The target was a nucleotidyltransferase domain-containing protein from Bacillaceae.

Target sequence: MNHVDQIIQSISSLNFVCTVDIVGSHSNDTNDKYSDVDLVVHVLDEPADKALLRISYFLCEKYSPLWYDYANSLMPNKFLVSMYFENTTPFKFIDIGIINNEAQFYNKDDFKNDKWIHLMKLWVMNFKYYVRKSERFESSFNNMMASAGINDFKNHADGFKKLLNVLSTKESINKKNLWLLYNEYQIHKHLY

Starting nanobody, numbered sequentially along the chain: QLQLVESGGGLVQAGGSMRLSCAASGFTSISAWGWHRQAPGKQRELVAKITRNYINYDDSVKGRFTISRDNTKNTVYLQMNSLKVEDTAVYYCAAIIVRGYSPNRYWGQGTQVTVSS

Folding the sequences together gives this model.
Amino acid sequence: MNHVDQIIQSISSLNFVCTVDIVGSHSNDTNDKYSDVDLVVHVLDEPADKALLRISYFLCEKYSPLWYDYANSLMPNKFLVSMYFENTTPFKFIDIGIINNEAQFYNKDDFKNDKWIHLMKLWVMNFKYYVRKSERFESSFNNMMASAGINDFKNHADGFKKLLNVLSTKESINKKNLWLLYNEYQIHKHLY
Amino acid sequence: QLQLVESGGGLVQAGGSMRLSCAASGFTSISAWGWHRQAPGKQRELVAKITRNYINYDDSVKGRFTISRDNTKNTVYLQMNSLKVEDTAVYYCAAIIVRGYSPNRYWGQGTQVTVSS
């Protein structure tokens, strides 16, 4: 059983979880090292916000991910956590989402993020947009750099490098994980 | 009409075996099946769950119970081996249908399993 299957099996074992599905373009296609795993968890007898917290706590206790980050800026009815486990490439992380179809107000105050881990996740996401030439890249990159407080970069490559340098000074950032990002950045920056 | 009918319960001595069946009618697509049990004075608890890709068991029954299904008969089974007195309960079949993001659970009427010492 591969690591993703172990994560899905573990989530599926929780009493309030009905099913866990792999969704999106990656469910049946050949994946590259930039492909994320997107999981949709269907829950019953548990409010979606509490369910996400319980899943996050459970997985943190069982697997000790190198980082996790809540997607607090999504639609009010979408509850999502991203998690990265050391046994994958630095560009593959698992998105675990619950979509609440009921008209409920989302209170995200309990979904605590570390600012620098959040910016590292944005770095990874924007690097994927950059490599894939996504139309989302320019706006997402600029938002990331503004959130990081970095205004004096010469081009995109310089921006990515400056943010990595800032992250390298932060205690919450795993240095081995960051070194892996530097290596992948060096390999791919010459494609542009 | 949507209906789940359990069968196969009864009385068995400790160490014995029993097989439960649950047949579904009126369902067009079932996303997951479950077996639950409720002992006297206790809450209903999940015993085993089967989805298209995964099977899960409660720790108290791992290695003794096996859940399986036959999609051609729209039926789920629970094979119970090495039965213990504490397995005594009413066993309920559940079918889960996911439409969009909203799961719905349907219950059978339950079947009594009694394990005597």
């Amino acid at each position: 059983m591969n690591h993703v299957d172990q994560i899905i099996q573990s989530i599926s074992s929780l009493n309030f979880v009905c099913t866990v599905d792999i969704v999106g373009s990656h469910s049946n296609d050949t994946n590259d090292k930039y492909s994320d795993v997107d999981l949709v968890v269907h829950v019953l007898d548990e409010p979606a916000d509490k369910a996400l917290l319980r899943i996050s706590y459970f997985l943190c206790e069982k697997y000790s991910p190198l980082w996790y980050d809540y997607a607090n800026s999504l639609m009010p009815n979408k509850f999502l956590v991203s998690m990265y486990f050391e046994n994958t490439t630095p560009f593959k992380f698992i998105d675990i989402g619950i979509i609440n179809n009921e008209a409920q107000f989302y209170n995200k105050d309990d979904f605590k993020n570390d600012k620098w881990i959040h910016l590292m996740k944005l770095w990874v996401m924007n690097f994927k947009y950059y490599v894939r030439k996504s139309e989302r890249f320019e706006s997402s990159f600029n938002n990331m750099m503004a959130s990081a407080g970095i205004n004096d970069f010469k081009n995109h490559a310089d921006g990515f490098k400056k943010l990595l340098n800032v992250l390298s000074t932060k205690e919450s950032i795993n240095k081995k994980n960051l070194w892996l990002l530097y290596n992948e950045y060096q390999i791919h920056k010459h494609l542009y | 009409q949507l209906q789940l009918v359990e069968s196969g319960g009864g009385l068995v001595q400790a160490g014995g075996s029993m097989r439960l069946s649950c047949a579904a009618s009126g369902f067009t697509s079932i996303s997951a099946w479950g077996w639950h049990r409720q002992a006297p004075g206790k809450q209903r608890e999940l015993v085993a769950k089967i989805t298209r890709n995964y099977i899960n068991y409660d720790d108290s029954v791992k290695g003794r119970f096996t859940i399986s299904r036959d999609n051609t008969k729209n039926t789920v089974y629970l094979q119970m081996n090495s039965l213990k007195v504490e397995d005594t309960a009413v066993y309920y079949c559940a079918a889960i249908i996911v439409r969009g993001y909203s799961p719905n659970r349907y219950w059978g009427q339950g079947t009594q399993v009694t394990v005597s010492s």

All structures and binding effects here were computed, and would need experiments to confirm them.

## Trial 1: T51N and N53Y

Let's begin in the binder's CDR2 loop, with T51N and N53Y. Thr51 only grazed the target's Cys18 and Thr19, and Asn53 had no consistent partner. By the model, the pair made binding more likely, and this became the working design.

Asn51 hydrogen-bonded to the target's Thr19 and the backbone of Val20, while Tyr53 lay against Val20, Asp21 and Ile22. A longer polar side chain and a broad ring probably reached surface that had gone unused, though we can't divide the credit between them.

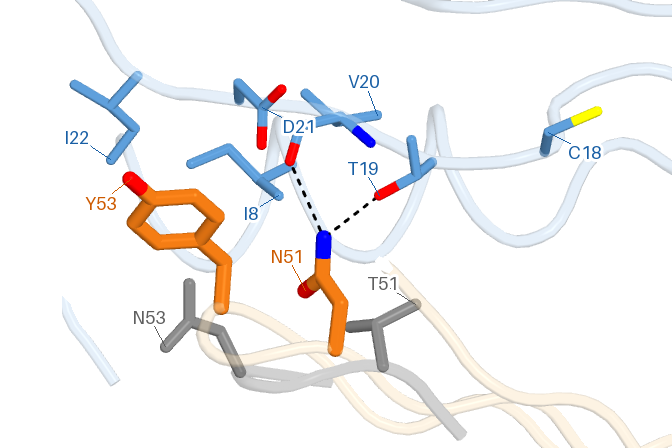
T51N and N53Y near target Thr19, Val20, Asp21 and Ile22, with old side chains gray, new ones orange and target residues blue. Here and below, any dashes link polar atoms that lie close in one sampled model; the text counts only contacts that most of the models share.

## Trial 2: V98Q and P103H

Over in CDR3 came V98Q and P103H. Both original residues rested on the target's His42, and Pro103 also touched Leu44. The model rated this variant far less likely to bind, and it was dropped.

No reliable bound arrangement emerged. Larger, polar side chains may have fitted this patch poorly, or the loop may have needed proline's stiffness.

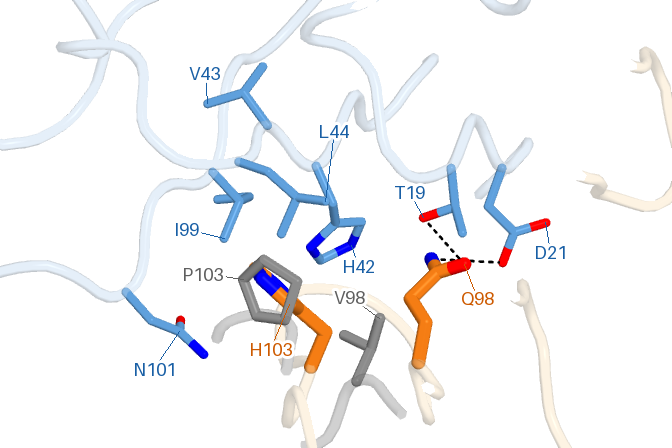
V98Q and P103H, with target His42, Val43 and Leu44.

## Trial 3: Y101D

Next, Y101D put a short acid in place of a ring that lay on the target's Val40 and Ile99. The predicted likelihood of binding hardly moved, and the working design kept tyrosine.

Asp101 still touched Ile99, though not Val40. Elsewhere, the target's Thr19 gained contact with binder Ile96 and lost its hydrogen bond to Asn51. Apparently the ring was dispensable, despite its hydrophobic neighbours.

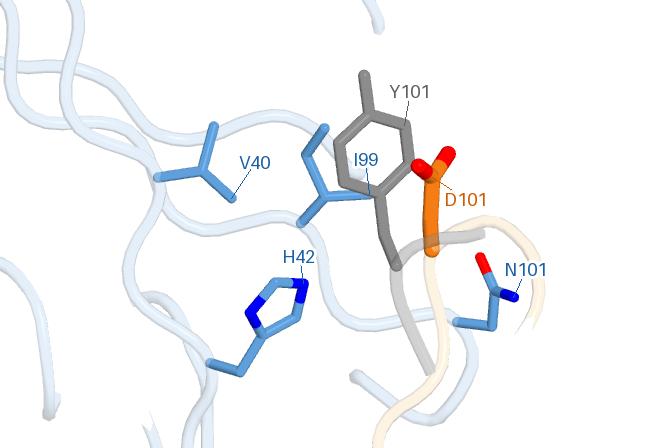
Y101D beside target Val40, His42, Ile99 and Asn101.

## Trial 4: Y54G and V98S

Y54G and V98S changed both loops at once. Tyr54 touched the target's Ile8, Ser12 and Thr19 and hydrogen-bonded to the Cys18 backbone, while Val98 sat against His42. Binding became much less likely in the model, so neither replacement stayed.

The binder could not be placed with confidence. Glycine might have loosened CDR2, and serine offered less nonpolar surface than valine, but this trial could not separate those effects.

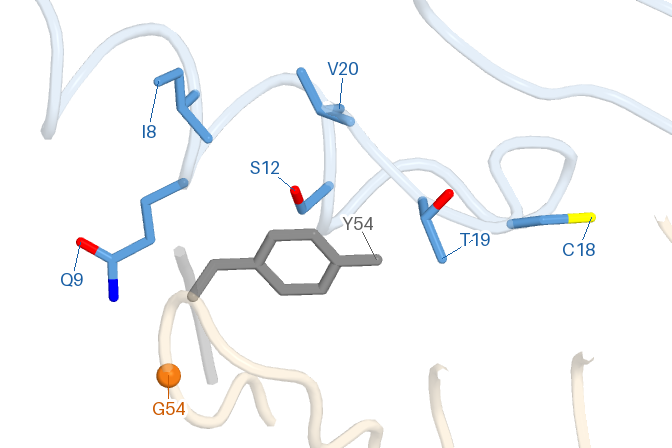
Y54G, with target Ile8, Ser12, Cys18 and Thr19.

## Trial 5: N51D

Now consider N51D, which turned an amide into an acid of nearly the same shape. Asn51 had hydrogen-bonded to the target's Thr19 and the backbone of Val20. The result was far less likely to bind, by the model, and asparagine remained.

There was no dependable complex to inspect. Asparagine's side chain can donate hydrogen bonds, whereas charged aspartate can only accept them and is costly to bury. Either difference could have mattered so close to the target's backbone.

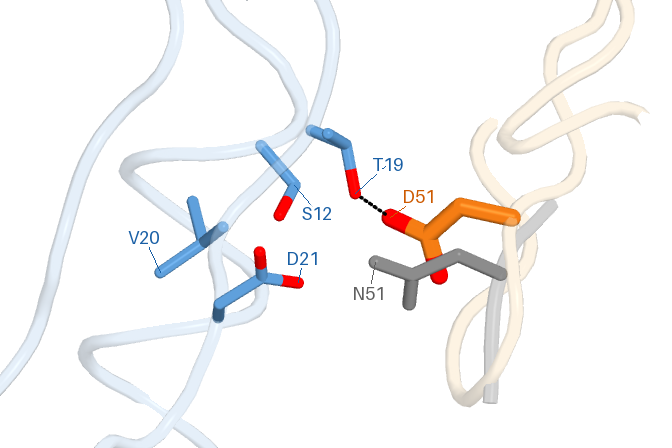
N51D near target Ser12, Thr19, Val20 and Asp21.

## Trial 6: G100T and Y101M

Back in CDR3, G100T came with Y101M. Gly100 just brushed the target's His42, and Tyr101 covered Val40 and Ile99. The modelled chance of binding fell sharply, and the pair was discarded.

The prediction gave no trustworthy placement. Since position 101 had already tolerated aspartate, you might suspect that branched threonine restricted a turn that glycine allowed. Methionine was never tried alone, however, so it remained a suspect too.

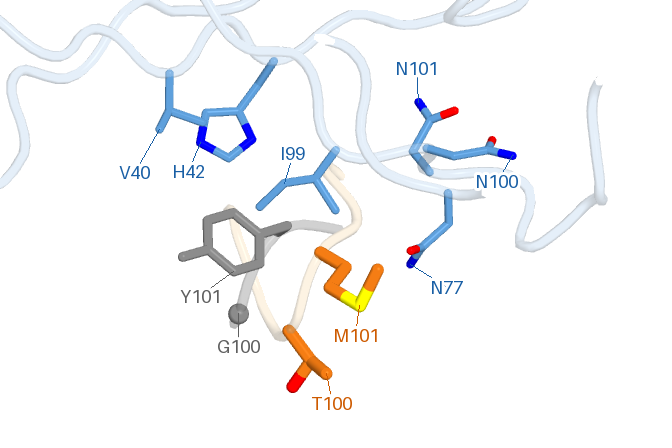
G100T and Y101M, with target Val40, His42 and Ile99.

## Trial 7: P103Y

P103Y put an aromatic side chain where proline nestled against the target's His42 and Leu44. According to the model, this made the nanobody much less likely to bind. Proline stayed.

As with the earlier pair that put histidine here, no convincing complex formed. The site may have had little room for a large ring, or relied on proline to shape the loop.

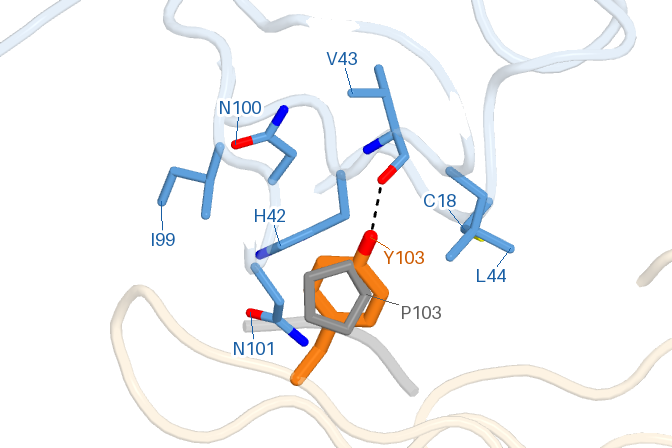
P103Y beside target Cys18, His42 and Leu44.

## Trial 8: I55N

I55N changed a CDR2 residue that hydrogen-bonded to the target's Gln9 through its own backbone. The variant was about as likely to bind, by the model, and was not carried forward.

Asn55 had no lasting contact, and its neighbours shifted: binder Tyr53 picked up target Ile8, for instance, while Asn51 lost its bond to Val20. Those gains and losses may have balanced, with the isoleucine side chain contributing little.

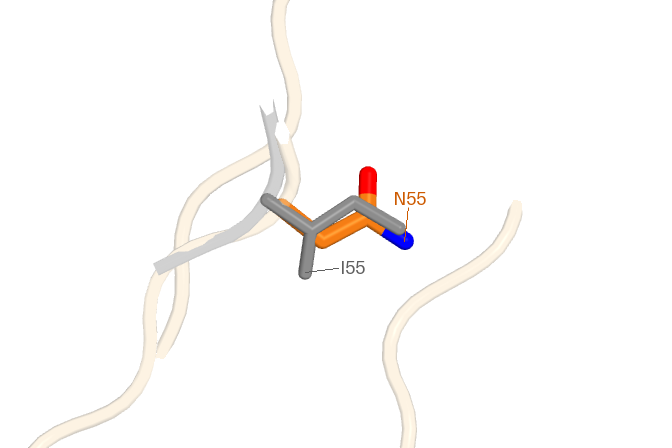
I55N, with the old binder laid onto the new pose and no target residue close enough to draw.

## Trial 9: Y54A

Y54A trimmed a tyrosine to a methyl group. Remember that Tyr54 touched the target's Ile8, Ser12 and Thr19 and hydrogen-bonded to the Cys18 backbone. The model judged the variant more likely to bind, making it the working design.

Ala54 sat against the target's helix at Ser12 and Ser13. Binder Asn51 switched its hydrogen bonds from Thr19 and Val20 to the backbones of Ser12 and Cys18, and Tyr53 reached Ile8. Removing bulk plausibly let the loop settle more comfortably. The earlier loss with glycine may therefore have reflected its flexibility, its missing methyl or the accompanying V98S.

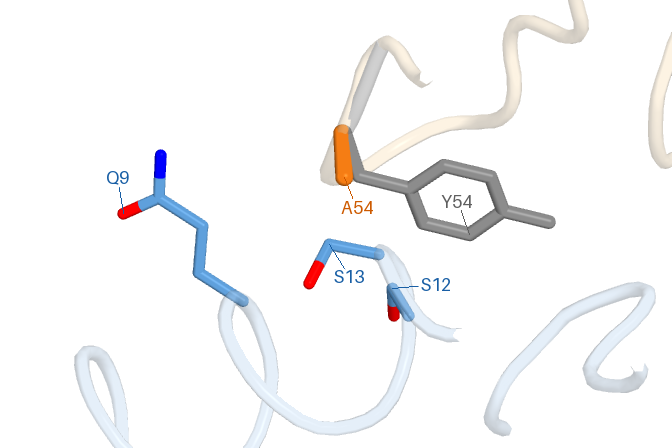
Y54A near target Gln9, Ser12 and Ser13, with the old binder laid onto the new pose.

## Trial 10: Y53S

Next door, Y53S shortened the tyrosine that now rested on the target's Ile8 and Val20. Binding was predicted to be less likely, so Tyr53 was retained.

Serine only skimmed Ile8, Gln9 and Ser12. Binder Arg52 gained a hydrogen bond to target Thr19 and a salt bridge to Asp21, but these apparently did not make up for the ring's hydrophobic contact.

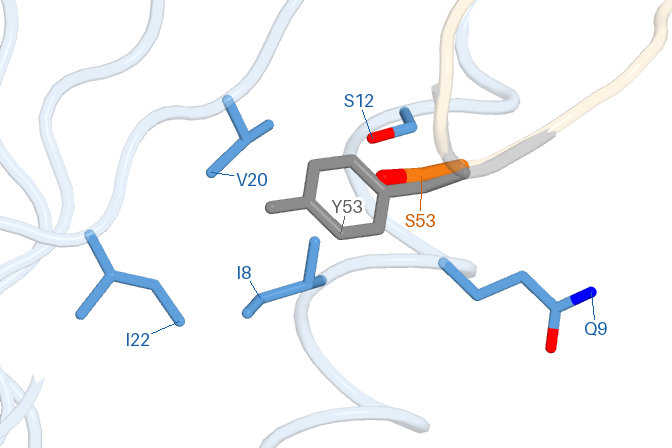
Y53S, with target Ile8, Gln9, Ser12 and Val20.

## Trial 11: R105G

R105G removed a CDR3 side chain that lay along the target's Leu44 and formed a salt bridge with Asp45. By the model, the nanobody became far less likely to bind, and the replacement was set aside.

Its position on the target was uncertain. Glycine could supply neither the charge pairing nor the packing, and it added flexibility. Any of these could explain the loss.

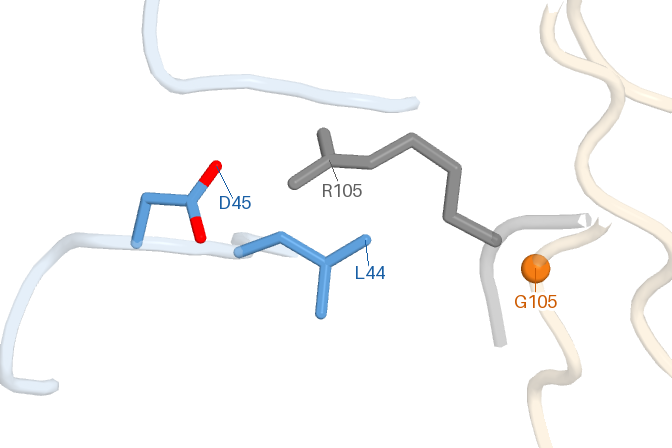
R105G beside target Leu44 and Asp45, with the variant laid onto the earlier design's pose.

## Trial 12: S102D

With S102D, an acid replaced a serine that hydrogen-bonded to the target's Asn101. The model found binding about equally likely, and the working design was unchanged.

Asp102 still leaned on Asn101, without the hydrogen bond. That suggested this particular bond was not essential.

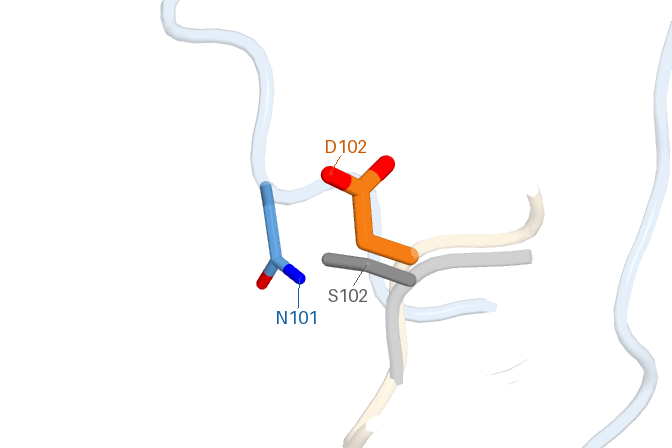
S102D next to target Asn101.

## Trial 13: Y53P

Y53P brought us back to the tyrosine lying on the target's Ile8 and Val20. This variant came out much less likely to bind in the model, and tyrosine stayed.

Pro53 made only glancing contact with target Asp5 and Ile8. Binder Ala54 moved from Ser12 and Ser13 to Gln9, and Asn51 lost its bond to Ser12, although Ile55 gained a backbone bond to Gln9. Like serine, proline removed the aromatic ring. It probably also distorted the loop, which would explain the larger loss.

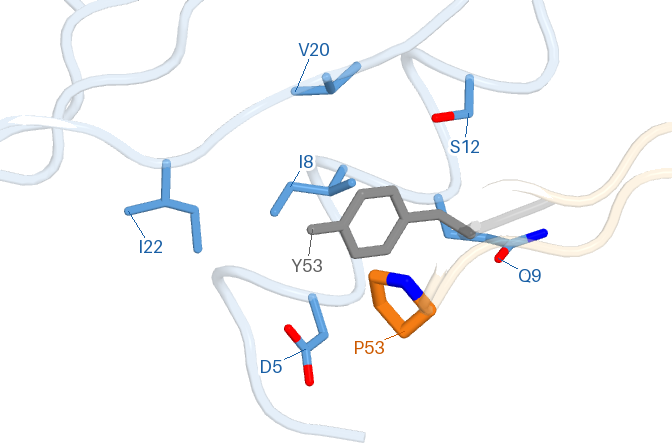
Y53P, with target Asp5, Ile8, Ser12 and Val20.

## Trial 14: N56Y

Further along CDR2, N56Y replaced an asparagine that by now hydrogen-bonded to the target's Asn15. The model made this variant far more likely to bind, and it took over as the working design.

Tyr56 packed against that same Asn15. A broad ring may have covered the surface better than a small amide, whose hydrogen bond had to compete with water. Still, that modest change in contacts did not fully explain so large a gain.

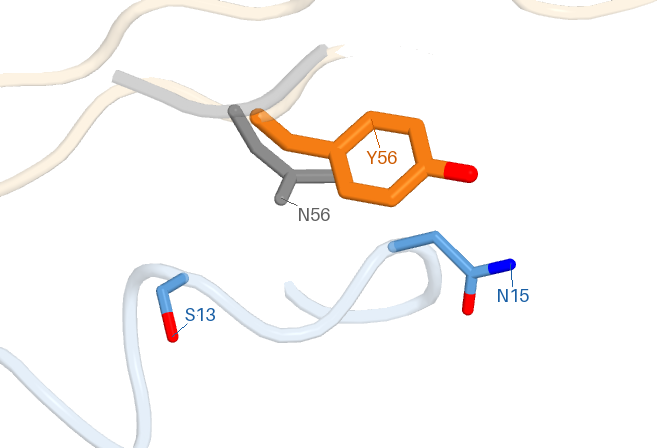
N56Y near target Ser13 and Asn15.

## Trial 15: A32F and Y101Q

A32F, in CDR1, arrived together with Y101Q. Ala32 scarcely reached the target's Cys18, while Tyr101 lay on Val40 and Ile99. Together they left binding much less likely, by the model, and neither was kept.

No reliable structure resulted. Given the tolerance for aspartate at 101, crowding by phenylalanine was a reasonable guess, but neither replacement was tested alone.

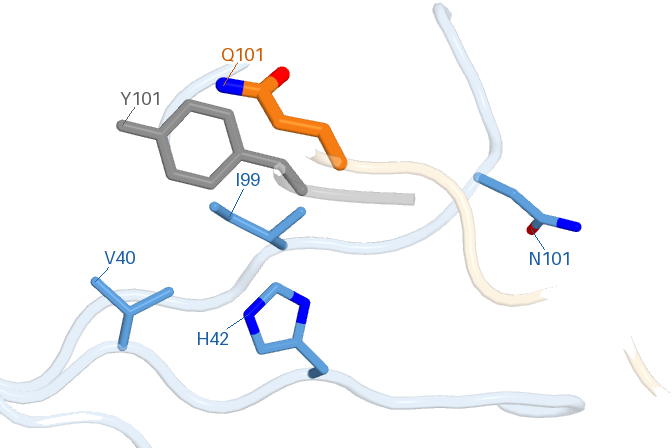
Y101Q beside target Val40, His42, Ile99 and Asn101.

## Trial 16: S31Y

Also in CDR1, S31Y enlarged a serine that lightly touched the target's Thr19. The computed likelihood of binding dropped steeply, so serine remained.

Tyr31 did pack against Thr19, and the backbone of binder Tyr101 gained a hydrogen bond to target Asn101. Notice that contacts were added even as the prediction worsened, so they did not explain this result.

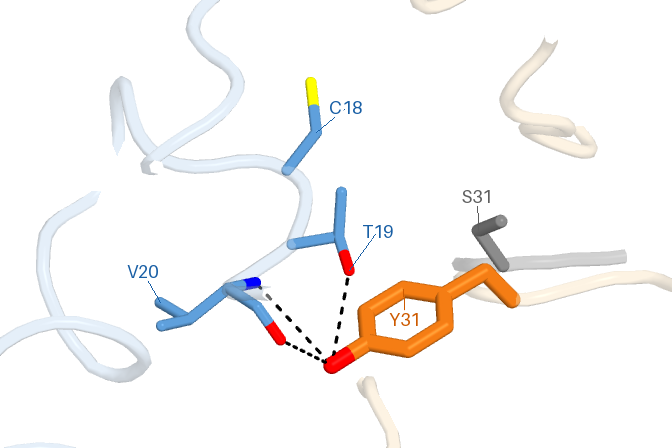
S31Y, with target Cys18, Thr19 and Val20.

## Trial 17: N51R

N51R put a long, positive side chain where asparagine hydrogen-bonded to the target's backbone at Ser12 and Cys18. The model considered it far less likely to bind, and Asn51 stayed.

The binder found no clear placement. Arginine can donate hydrogen bonds, so that ability alone seemed insufficient. Taken with aspartate, the result suggested a site suited to a compact, neutral side chain.

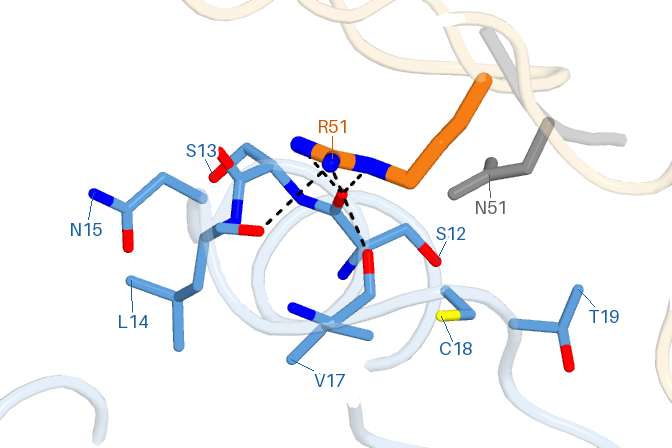
N51R among target Ser12, Leu14, Val17 and Cys18.

## Trial 18: G100N

G100N added a side chain to the glycine that grazed the target's His42. Binding was about as likely as before, by the model, and the working design kept glycine.

The backbone of binder Asn100 hydrogen-bonded to target Asn101, and binder Tyr101 gained contact with His42, without evident benefit. Asparagine adopts glycine-like turns more readily than threonine does, which could fit both trials at this position.

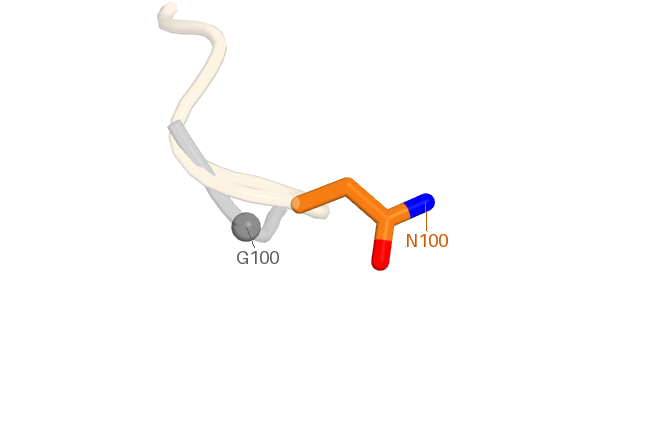
G100N, with no target residue close enough to draw.

## The resulting design

The best design overall came from trial 14 and carried T51N, N53Y, Y54A and N56Y, all in CDR2. By the model, it was far more likely to bind than the starting nanobody, and its interface was predicted with confidence.

Final sequence: QLQLVESGGGLVQAGGSMRLSCAASGFTSISAWGWHRQAPGKQRELVAKINRYAIYYDDSVKGRFTISRDNTKNTVYLQMNSLKVEDTAVYYCAAIIVRGYSPNRYWGQGTQVTVSS

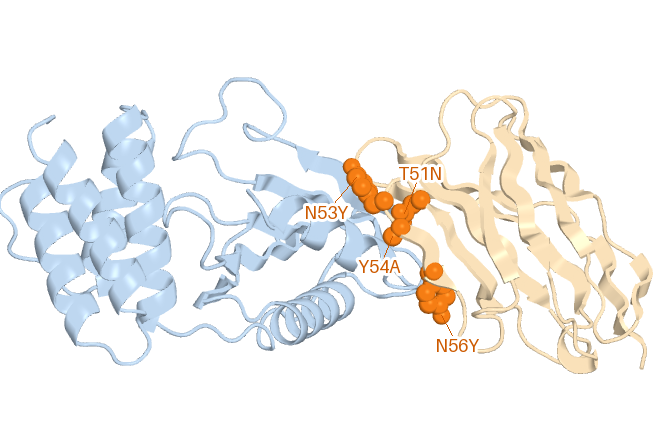
The whole final complex, with the target pale blue, the binder pale orange and side chains that differ from the start as orange spheres.

So what did this target want from a binder? In CDR2, the predictions favored a compact, neutral hydrogen-bonding residue at 51, facing the target's backbone at Ser12 and Cys18. They favored tyrosine at 53 over Ile8 and Val20, a small alanine at 54 against Ser12 and Ser13, and tyrosine at 56 on Asn15. The binder's Leu46, Lys49 and Ile96 also made contact, but were never varied.

In CDR3, the predictions favored keeping Pro103 against the target's His42 and Leu44, and Arg105 paired with Asp45. Nonpolar Val98 may also have mattered, though it was only replaced alongside other residues. Binder positions 55, 100, 101 and 102 each tolerated a polar replacement without benefit.

The changes to avoid, by these predictions, were charge at 51, loss of the aromatic ring at 53, bulky rings at 31 or 103 and possibly 32, and removal of the long, positive side chain at 105.